# Reading a nanobody interface on FlhE, one variant at a time

The target is the flagellar protein FlhE from Halomonadaceae, possibly a single domain of it.

Target sequence: MLSWLLRGRLLLSPVLLTGCLLAGLTGNAQATPGSWSSQIPGLMVAMSDRASASQNATPPAAANNVESAQLGRIHWQFQYPPGALLNAWLCHPEQCVALTGMRGTTTALAGFAADAPLHFRFALRPGQRPVRVQGLQMIVNYQ

Starting nanobody sequence: EVQLVESGGGLVQAGGSLRLSCVASGIIPSKRSIAWYRQPPGNERDWVATIRGSTTRYADSVKGRFTVSRDNAKNTLYLQMNSLEPEDTATYYCWDMRNDIWGQGTLVTVSS

A model of the two together, with the target as the first chain:
Amino acid sequence: MLSWLLRGRLLLSPVLLTGCLLAGLTGNAQATPGSWSSQIPGLMVAMSDRASASQNATPPAAANNVESAQLGRIHWQFQYPPGALLNAWLCHPEQCVALTGMRGTTTALAGFAADAPLHFRFALRPGQRPVRVQGLQMIVNYQ
Amino acid sequence: EVQLVESGGGLVQAGGSLRLSCVASGIIPSKRSIAWYRQPPGNERDWVATIRGSTTRYADSVKGRFTVSRDNAKNTLYLQMNSLEPEDTATYYCWDMRNDIWGQGTLVTVSS
Repeated sequence: MLSWLLRGRLLLSPVLLTGCLLAGLTGNAQATPGSWSSQIPGLMVAMSDRASASQNATPPAAANNVESAQLGRIHWQFQYPPGALLNAWLCHPEQCVALTGMRGTTTALAGFAADAPLHFRFALRPGQRPVRVQGLQMIVNYQ
Repeated sequence: EVQLVESGGGLVQAGGSLRLSCVASGIIPSKRSIAWYRQPPGNERDWVATIRGSTTRYADSVKGRFTVSRDNAKNTLYLQMNSLEPEDTATYYCWDMRNDIWGQGTLVTVSS
């Protein structure tokens, strides 16, 4: 009776705990966090049926370890006249994400390659007059 | 400064295959993201595929037909294109994402 209870408890407890600890240690050794920022020239947005693209924001040469990193949180902002209605996106080469408002943060590109340039796209809502978008900025975290 | 030169484009019948090459003038780190893009006549450049280390990613329109690979000893990337369709007609570019460097492009024409 005593030998059966000890065997059952020993098999379940020590092996599972050891396995979890080893997995947790390997997950933390690969990331080297960093950030970079960019200011992008303004652009005229004149079309509603297709987007106007900003110039690329490319990681600067001084951005350490960006080739081995993944995107994290991105802080973004731009400005356009009050009352204008635009659709806006932040684009990685492989995917764009919709933006709401004139400033915010997004993690929707998290896990994508961090060595790629990013840019904004804008389109007029139907019936809007052409509008200039200015003050394009981003802060890009990577890990 | 690295330069990229594409080659291997040409005229091919629908259902055919081509292999494009992108030769770099210098060493490209194996973890550097390099992409293939294409520009159909009169249209914007479209993303086709990306390679970063051993990881590859593809646009939905080319999955299962196109394969990207790298030969680090030759500083060369390849795009193997199978089951080509007339809609694949474009100028194909390779792009070093980190340095924002494009090649000059190679024209692929797929006839029906």

Every structure and every binding outcome described here is the output of a prediction model, not of a laboratory measurement.

## p.Ser33Gln with p.Trp95Met

Residues are numbered sequentially along each chain. The first variant changes two of the nanobody's binding loops. Ser33, in CDR1, hydrogen-bonds to target Asp115 through both its backbone and its side chain. Trp95, in CDR3, lies against target Pro93 and Pro117. Gln is longer than Ser but still polar; Met is greasy and flexible, without an aromatic ring.

Together, the two replacements are predicted to be harmful, so the parent sequence stays as it is. The model finds no reliable placement for the variant, which leaves no new contacts to read. Perhaps the longer Gln disturbs the small polar contact with Asp115, but the pair cannot be separated here.

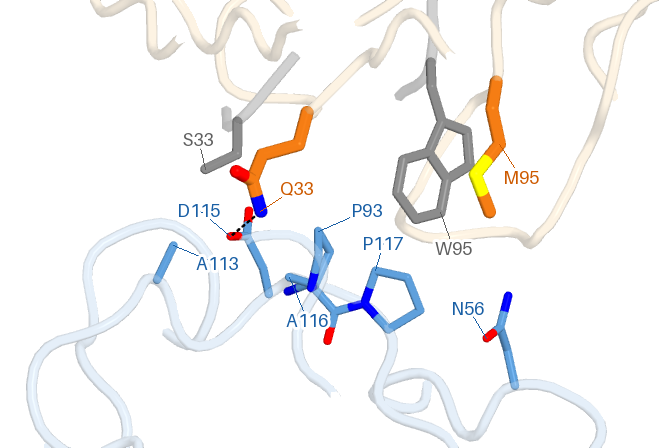
Close-up of p.Ser33Gln and p.Trp95Met near target Pro93, Asp115 and Pro117, with the old side chains gray, the new ones orange and the target's residues blue. In every panel, a dashed line is a polar contact in that particular model; the text goes by what most predictions agree on, which may be fewer bonds.

## p.Arg52Lys with p.Met97Trp

Next come CDR2 and the middle of CDR3. Arg52 hydrogen-bonds to the backbone of target Val66, Glu67 and Ala69, and rests on Ser68 and Ala113. Met97 touches Pro93 and Ala116. One replacement keeps a positive charge; the other trades a slim side chain for a broad aromatic one.

This variant is predicted to be strongly advantageous, and it becomes the parent sequence. Trp97 now spreads over His92, Pro93, Glu94, Asp115, Ala116 and Pro117, and hydrogen-bonds to Asp115. Lys52 keeps only the backbone of Glu67 from its old set, but gains a salt bridge with Asp115. The wide aromatic surface probably suits this proline-rich patch, though the two changes arrive together and share the credit.

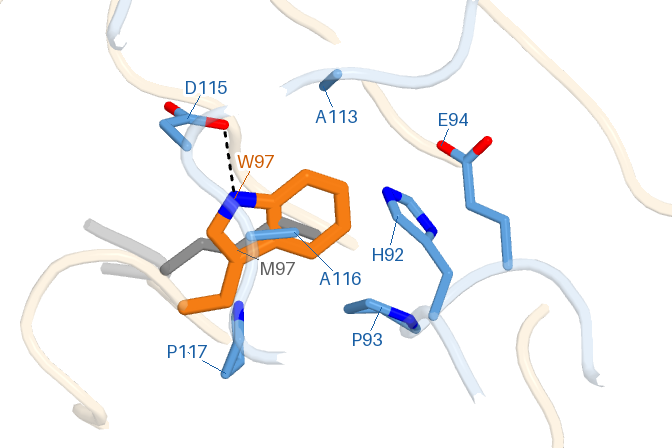
Close-up of p.Met97Trp beside target Pro93, Asp115, Ala116 and Pro117.

## p.Ser33Arg with p.Arg98Val

In the new parent, Ser33 sits only lightly against target Ala113 and Asp115. Arg98, in CDR3, hydrogen-bonds to the backbone of Pro59 and forms a salt bridge with Glu67. The variant places a positive charge at 33 and removes one at 98.

It is predicted to be severely damaging, and the parent sequence is kept. No trustworthy pose emerges, so the contacts cannot be compared. A plausible reason is that Val98, short and uncharged, cannot answer the negative charge of Glu67.

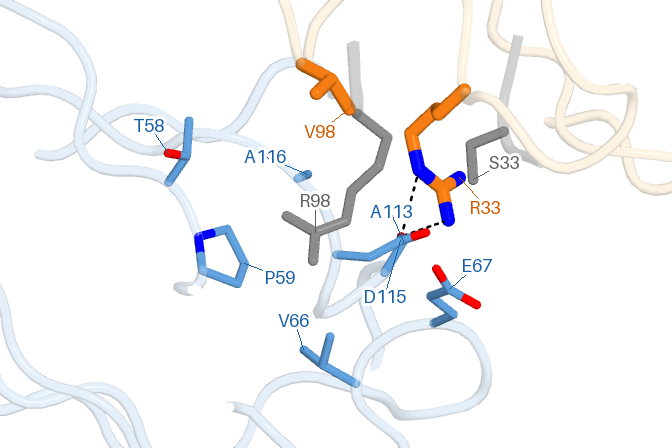
Close-up of p.Arg98Val and p.Ser33Arg near target Pro59, Glu67 and Asp115.

## p.Lys52Arg with p.Thr56Glu and p.Trp97Met

Two of these replacements restore residues from the starting nanobody. Lys52 currently bonds to the backbone of Glu67 and pairs with Asp115, while Trp97 covers the patch from His92 to Pro117. Thr56, in CDR2, has no steady contact with the target, and it becomes a negatively charged Glu.

The combination is predicted to be highly damaging, and we return to the parent sequence. Yet Arg52 does well on paper: it holds the salt bridge with Asp115 and regains the backbone of Val66 and Ala69. Glu56 still touches nothing steadily. Met97 keeps Pro93, Ala116 and Pro117 but loses the rest, so the likeliest cost is the missing aromatic surface.

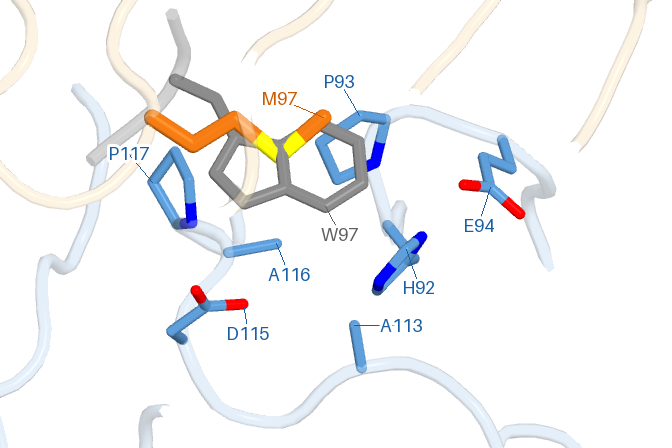
Close-up of p.Trp97Met beside target His92, Pro93, Glu94, Asp115 and Pro117.

## p.Arg57Lys with p.Trp95Met

Arg57, in CDR2, lies against target Glu94 and forms a salt bridge with it. Trp95 still rests on Pro93 and Pro117. The variant swaps one positive residue for another and tries Met at 95 again, this time with Ser33 untouched.

Here the pair is predicted to be helpful, and the variant takes over as the parent sequence. Lys57 preserves the salt bridge, as its charge would suggest, and Met95 keeps Pro117. The whole nanobody also shifts on the target: framework residue Glu44 exchanges its salt bridge with Arg121 for contacts at Ala53, and the backbone of Arg45 bonds to Arg121 instead. With so much moving at once, the contacts do not show which replacement brings the gain.

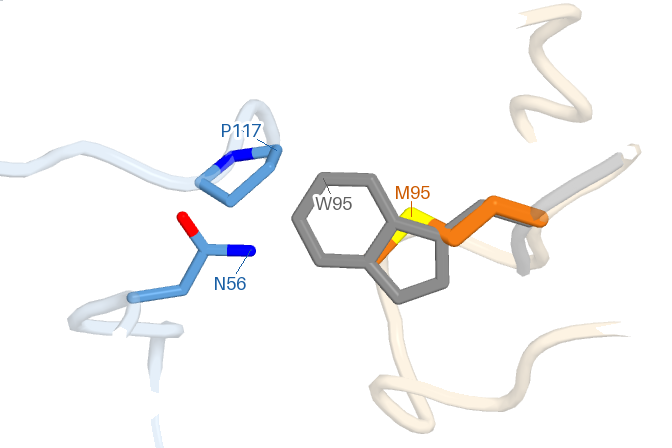
Close-up of p.Trp95Met near target Asn56 and Pro117, with the old binder laid onto the new pose.

## p.Met95Asn with p.Trp97Val and p.Arg98Val

Three neighbors in CDR3 change together. Met95 rests on Pro117. Trp97 covers Pro93, Asp115, Ala116 and Pro117. In the shifted pose Arg98 reaches further than before, bonding to the backbone of Pro59, Pro60, Ala61 and Ala63 while keeping its salt bridge with Glu67.

The triple replacement is predicted to be severely harmful, and the parent sequence stands. The model offers no dependable placement. Losing both the aromatic ring at 97 and the charge at 98 probably strips the loop of its main holds, though the variant cannot rank them.

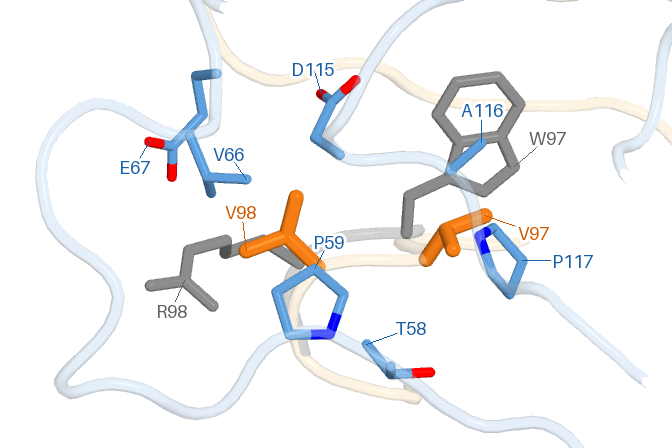
Close-up of p.Arg98Val and p.Trp97Val near target Pro59, Glu67, Asp115 and Pro117, with the variant laid onto the parent's pose.

## p.Lys52Arg with p.Met95Trp and p.Trp97Met

This variant moves the Trp of CDR3 from 97 back to 95, and puts Arg at 52. In the parent, Lys52 pairs with Asp115 and touches Glu67, Met95 meets Pro117, and Trp97 spans Pro93 to Pro117.

The exchange is predicted to be very damaging, so nothing is carried forward. Arg52 again keeps Asp115 and adds backbone bonds to Val66 and Ala69. Trp95 recovers Pro93 as well as Pro117, but Met97 now meets only Ala116 and Pro117. An aromatic ring at 95 apparently does not stand in for one at 97.

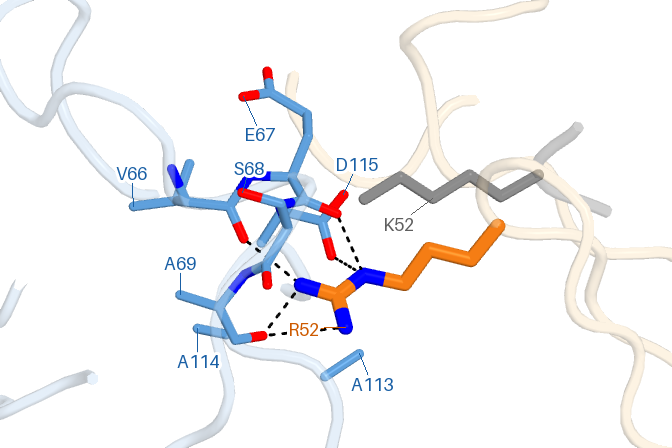
Close-up of p.Lys52Arg near target Val66, Glu67, Ala69 and Asp115.

## p.Lys57His with p.Arg98Ser

Lys57 holds its salt bridge with Glu94, and Arg98 holds Glu67 and the backbone of the Pro59 to Ala63 loop. His usually carries little charge at neutral pH; Ser is small and neutral.

Together they are predicted to be profoundly harmful, and the parent sequence remains. His57 makes no steady contact, and Ser98 only grazes Thr58. Neighboring Asp100 picks up Asn56, but that does not make up the difference. The likely reason is lost charge pairing with Glu94 and Glu67.

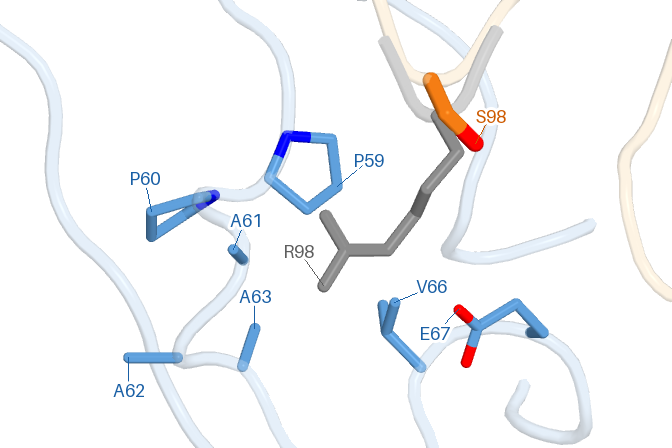
Close-up of p.Arg98Ser near target Pro59, Pro60, Ala61, Ala63 and Glu67.

## p.Lys52His with p.Trp97Gln and p.Arg98Lys

All three positions touch the target in the parent: Lys52 at Glu67 and Asp115, Trp97 across the Pro93 to Pro117 patch, and Arg98 at Glu67 and its neighboring loop. Only the change at 98 retains a full positive charge.

The variant is predicted to be extremely damaging, leaving the parent sequence unchanged. There is no believable pose to examine. Gln97, polar and without a ring, is probably a poor cover for the prolines, but the other two changes may contribute just as much.

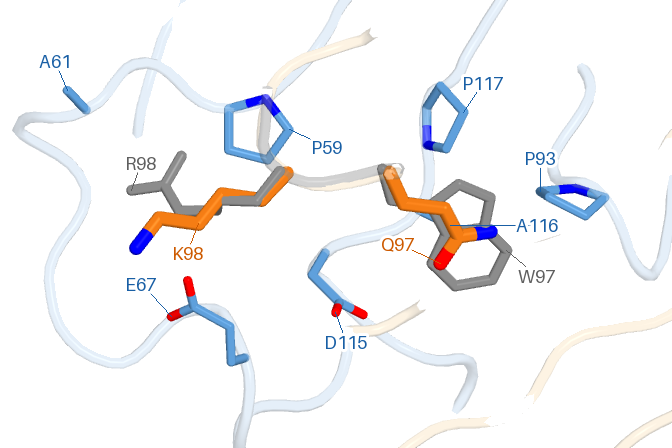
Close-up of p.Arg98Lys and p.Trp97Gln near target Pro59, Glu67, Pro93 and Pro117, with the variant laid onto the parent's pose.

## p.Lys57Tyr with p.Asp100Tyr

Now two Tyr residues go in. Lys57 pairs with Glu94, while Asp100, near the end of CDR3, leans on Thr58.

The prediction is again strongly harmful, and the parent sequence is retained. Tyr100 does gain ground, hydrogen-bonding to Asn56 and resting on both Asn56 and Thr58. Tyr57, however, hardly meets Glu94, and elsewhere Met95 loses Pro117. A neutral ring cannot replace the salt bridge at 57, which may outweigh the gains at 100.

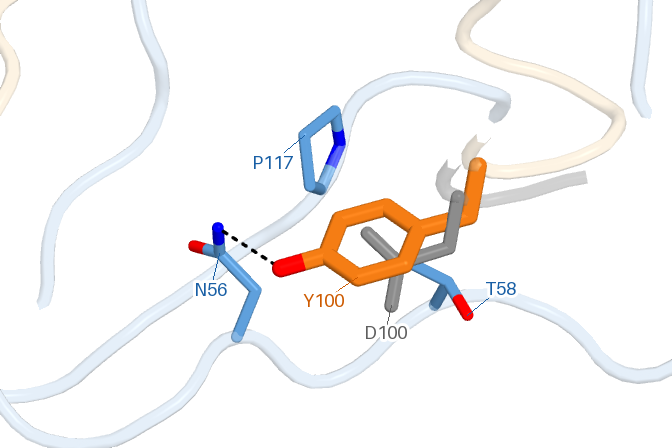
Close-up of p.Asp100Tyr near target Asn56, Thr58 and Pro117.

## p.Ser33Asp with p.Lys57Ile and p.Arg98Lys

Ser33 hydrogen-bonds to Asp115, Lys57 pairs with Glu94, and Arg98 grips Glu67 and the Pro59 to Ala63 loop. The replacements bring a negative charge, a greasy side chain and a shorter positive one.

This variant is predicted to be severely damaging, and the parent sequence is kept. The placement is too uncertain to interpret. One probable problem is Asp33 facing Asp115, since like charges repel.

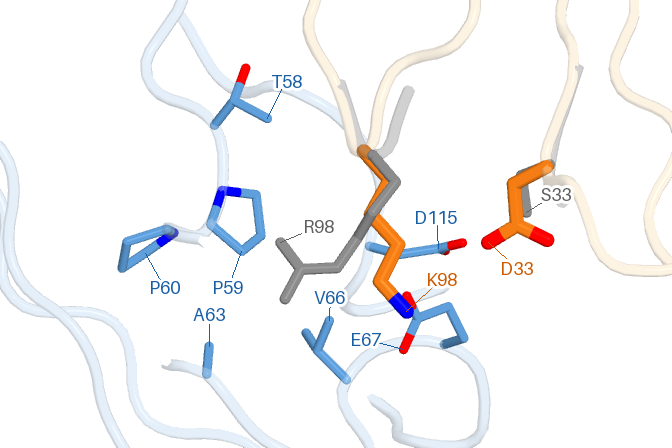
Close-up of p.Arg98Lys and p.Ser33Asp near target Pro59, Glu67 and Asp115, with the variant laid onto the parent's pose.

## p.Met95Tyr with p.Trp97Ile

Back in CDR3, Met95 touches Pro117 and Trp97 covers Pro93, Asp115, Ala116 and Pro117. Tyr adds an aromatic ring at 95; Ile is greasy but much smaller than Trp.

The pair is predicted to be greatly harmful, so the parent sequence holds. Tyr95 still meets Pro117. Ile97 retains Ala116 and Pro117 but gives up Pro93 and Asp115. Greasiness alone seems insufficient at 97, where size probably matters too.

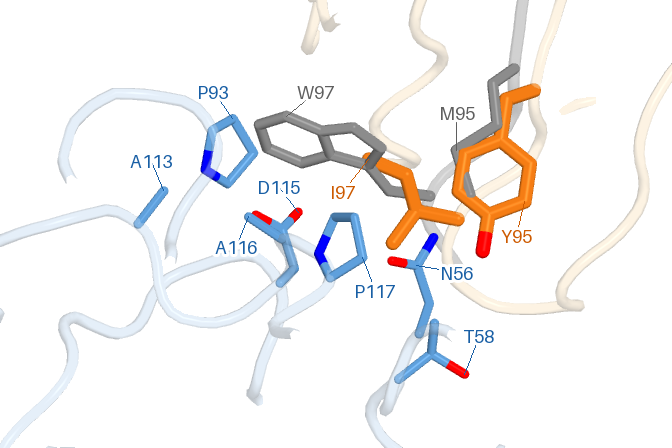
Close-up of p.Trp97Ile and p.Met95Tyr near target Pro93, Asp115, Ala116 and Pro117.

## p.Ser33Arg with p.Asp100Arg

Ser33 offers Asp115 a hydrogen bond, and Asp100 rests on Thr58. Both become Arg, adding positive charge to CDR1 and CDR3.

The variant is predicted to be harmful, and the parent sequence survives. The new residues are far from idle: Arg33 forms a salt bridge with Asp115, and Arg100 bonds to Thr58 and to the backbone of Pro59. But Lys52 loses its own salt bridge with Asp115. Two positive residues may be competing for one acid, so the new contact replaces an old one.

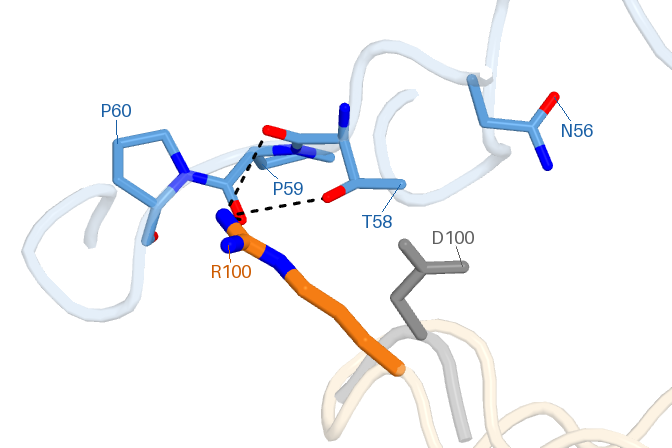
Close-up of p.Asp100Arg near target Asn56, Thr58, Pro59 and Pro60.

## p.Trp97Val with p.Asp100Asn

Trp97 again gives way to Val, now with Met95 and Arg98 intact. Asp100, resting on Thr58, becomes Asn, which is similar in size but uncharged.

The outcome is predicted to be severely damaging, and the parent sequence stays. Without a reliable pose, the new contacts remain unknown. Val is probably too small to cover the surface that Trp97 occupies.

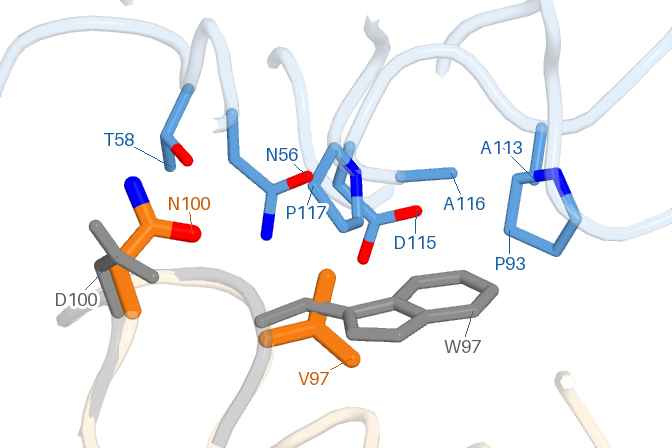
Close-up of p.Trp97Val and p.Asp100Asn near target Thr58, Pro93, Asp115 and Pro117, with the variant laid onto the parent's pose.

## p.Ile34Met with p.Asn99Arg and p.Asp100Asn

Ile34, in CDR1, and Asn99, in CDR3, make no steady contact with the target. Asp100 still leans on Thr58. Asn at 100 returns, this time with Trp97 in place.

The set is predicted to be advantageous, and it becomes the parent sequence. Met34 and Arg99 remain without steady contacts, while Asn100 stays on Thr58 and adds a hydrogen bond to it. That bond may help, but the contacts cannot say what the two silent positions contribute.

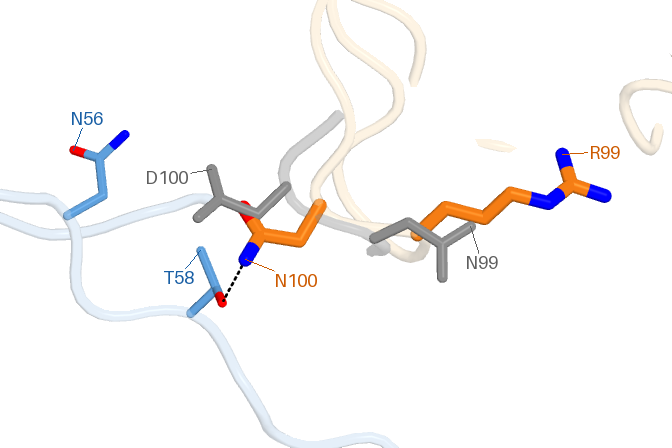
Close-up of p.Asp100Asn and p.Asn99Arg near target Asn56 and Thr58.

## p.Arg32Leu with p.Ser33Val and p.Arg98Tyr

In this parent, Arg32 of CDR1 forms the salt bridge with Glu67. Ser33 bonds to Asp115, and Arg98 holds the backbone from Pro59 to Ala63. All three replacements remove polarity or charge.

They are predicted to be drastically harmful, and the parent sequence continues. The model gives no pose worth reading. Removing both positive residues around Glu67 is a likely cause.

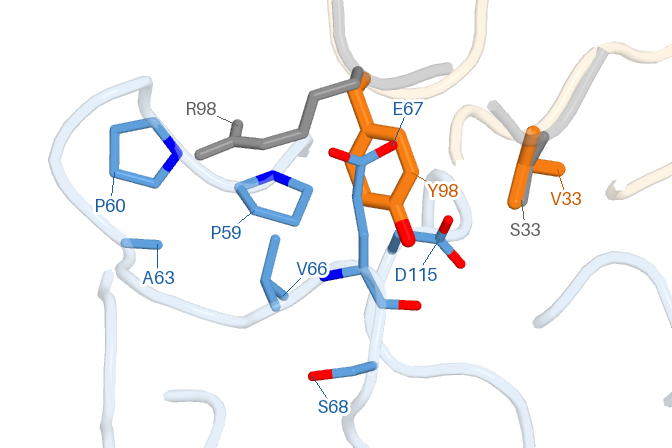
Close-up of p.Arg98Tyr and p.Ser33Val near target Pro59, Ala63, Glu67 and Asp115, with the variant laid onto the parent's pose.

## p.Ser33Phe with p.Arg98Ser

Ser33 and Arg98 change once more, with Arg32 left alone. Phe is large and cannot hydrogen-bond through its side chain; Ser at 98 is short and neutral.

The variant is predicted to be severely damaging, so the parent sequence is unchanged. Again, no placement can be trusted. Ser98 probably cannot reach the loop that the long Arg98 holds, and Phe33 may add a problem of its own.

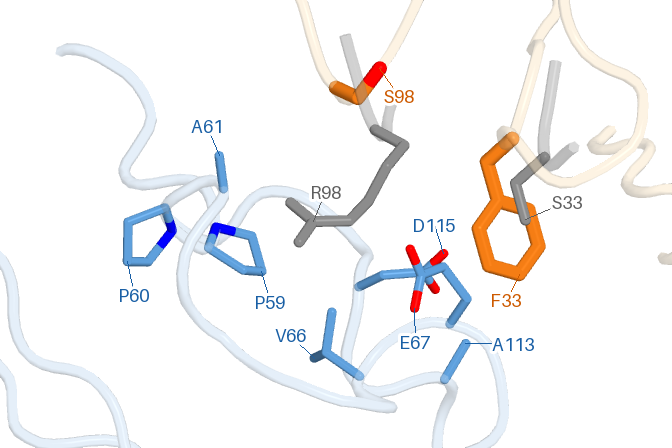
Close-up of p.Arg98Ser and p.Ser33Phe near target Pro59, Ala61, Glu67 and Asp115.

## p.Lys52Tyr with p.Trp97Phe

Finally, Lys52 bonds to the backbone of Glu67 and pairs with Asp115, and Trp97 lies across Pro93, Asp115, Ala116 and Pro117. Tyr removes the charge at 52, while Phe keeps an aromatic ring at 97.

The pair is predicted to be highly damaging, and the parent sequence goes no further. Phe97 touches the same target residues as Trp97, but Tyr52 rests only on Ala113. The lost charge opposite Asp115 is the more visible defect, though the smaller ring may also matter.

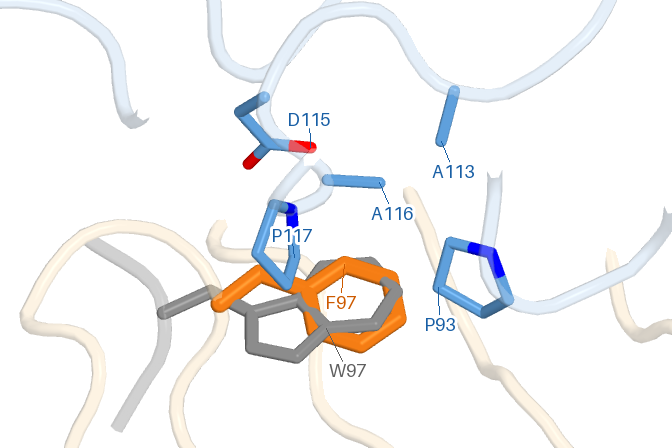
Close-up of p.Trp97Phe near target Pro93, Asp115, Ala116 and Pro117.

## The overall best design

The best-predicted design is the variant with Met34, Arg99 and Asn100. It also carries Lys52, Trp97, Lys57 and Met95 from earlier steps, and its predicted binding is far better than that of the starting nanobody.

Final nanobody sequence: EVQLVESGGGLVQAGGSLRLSCVASGIIPSKRSMAWYRQPPGNERDWVATIKGSTTKYADSVKGRFTVSRDNAKNTLYLQMNSLEPEDTATYYCMDWRRNIWGQGTLVTVSS

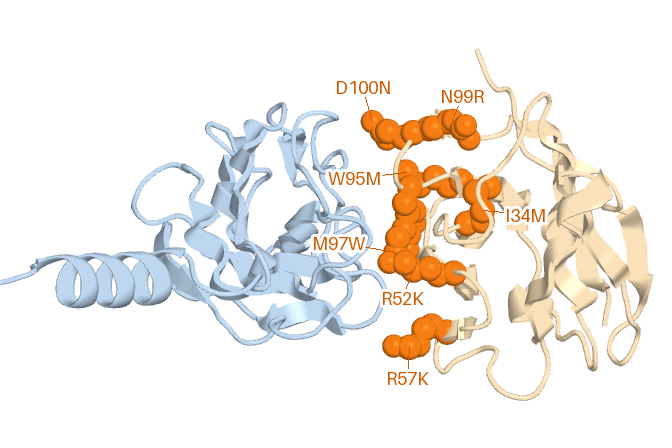
The whole final complex, with the target pale blue, the binder pale orange and the side chains that differ from the start shown as orange spheres.

## What this target wants from a binder

The predictions favor a broad aromatic side chain at 97, set against target Pro93, Asp115, Ala116 and Pro117. Trp is the best choice seen; Met, Val, Ile, Gln and Phe all appear in losing variants, always with other changes.

Around that center, the predictions favor positive charge facing the target's acids. Lys52 meets Asp115, Lys57 meets Glu94, and Arg32 meets Glu67. Arg98 holds the loop from Pro59 to Ala63, and every variant that replaces it fares far worse, even with Lys, though never as a lone change. At 52, Arg keeps the contacts yet appears only in losing combinations once Trp97 is present, so its own effect stays open.

Smaller positions call for restraint. Ser33 suits the spot beside Asp115, and no replacement there gains, although none is tested alone. Met95 is enough against Pro117, provided Trp97 is present. Asn100 works beside Thr58 in the best design, but does not rescue the loss of Trp97.

What to avoid, then, is shrinking residue 97, removing positive charge near Glu67, Glu94 or Asp115, or placing a negative charge at 33. New contacts alone are also a poor guide: several variants gain them and are still predicted to bind less well.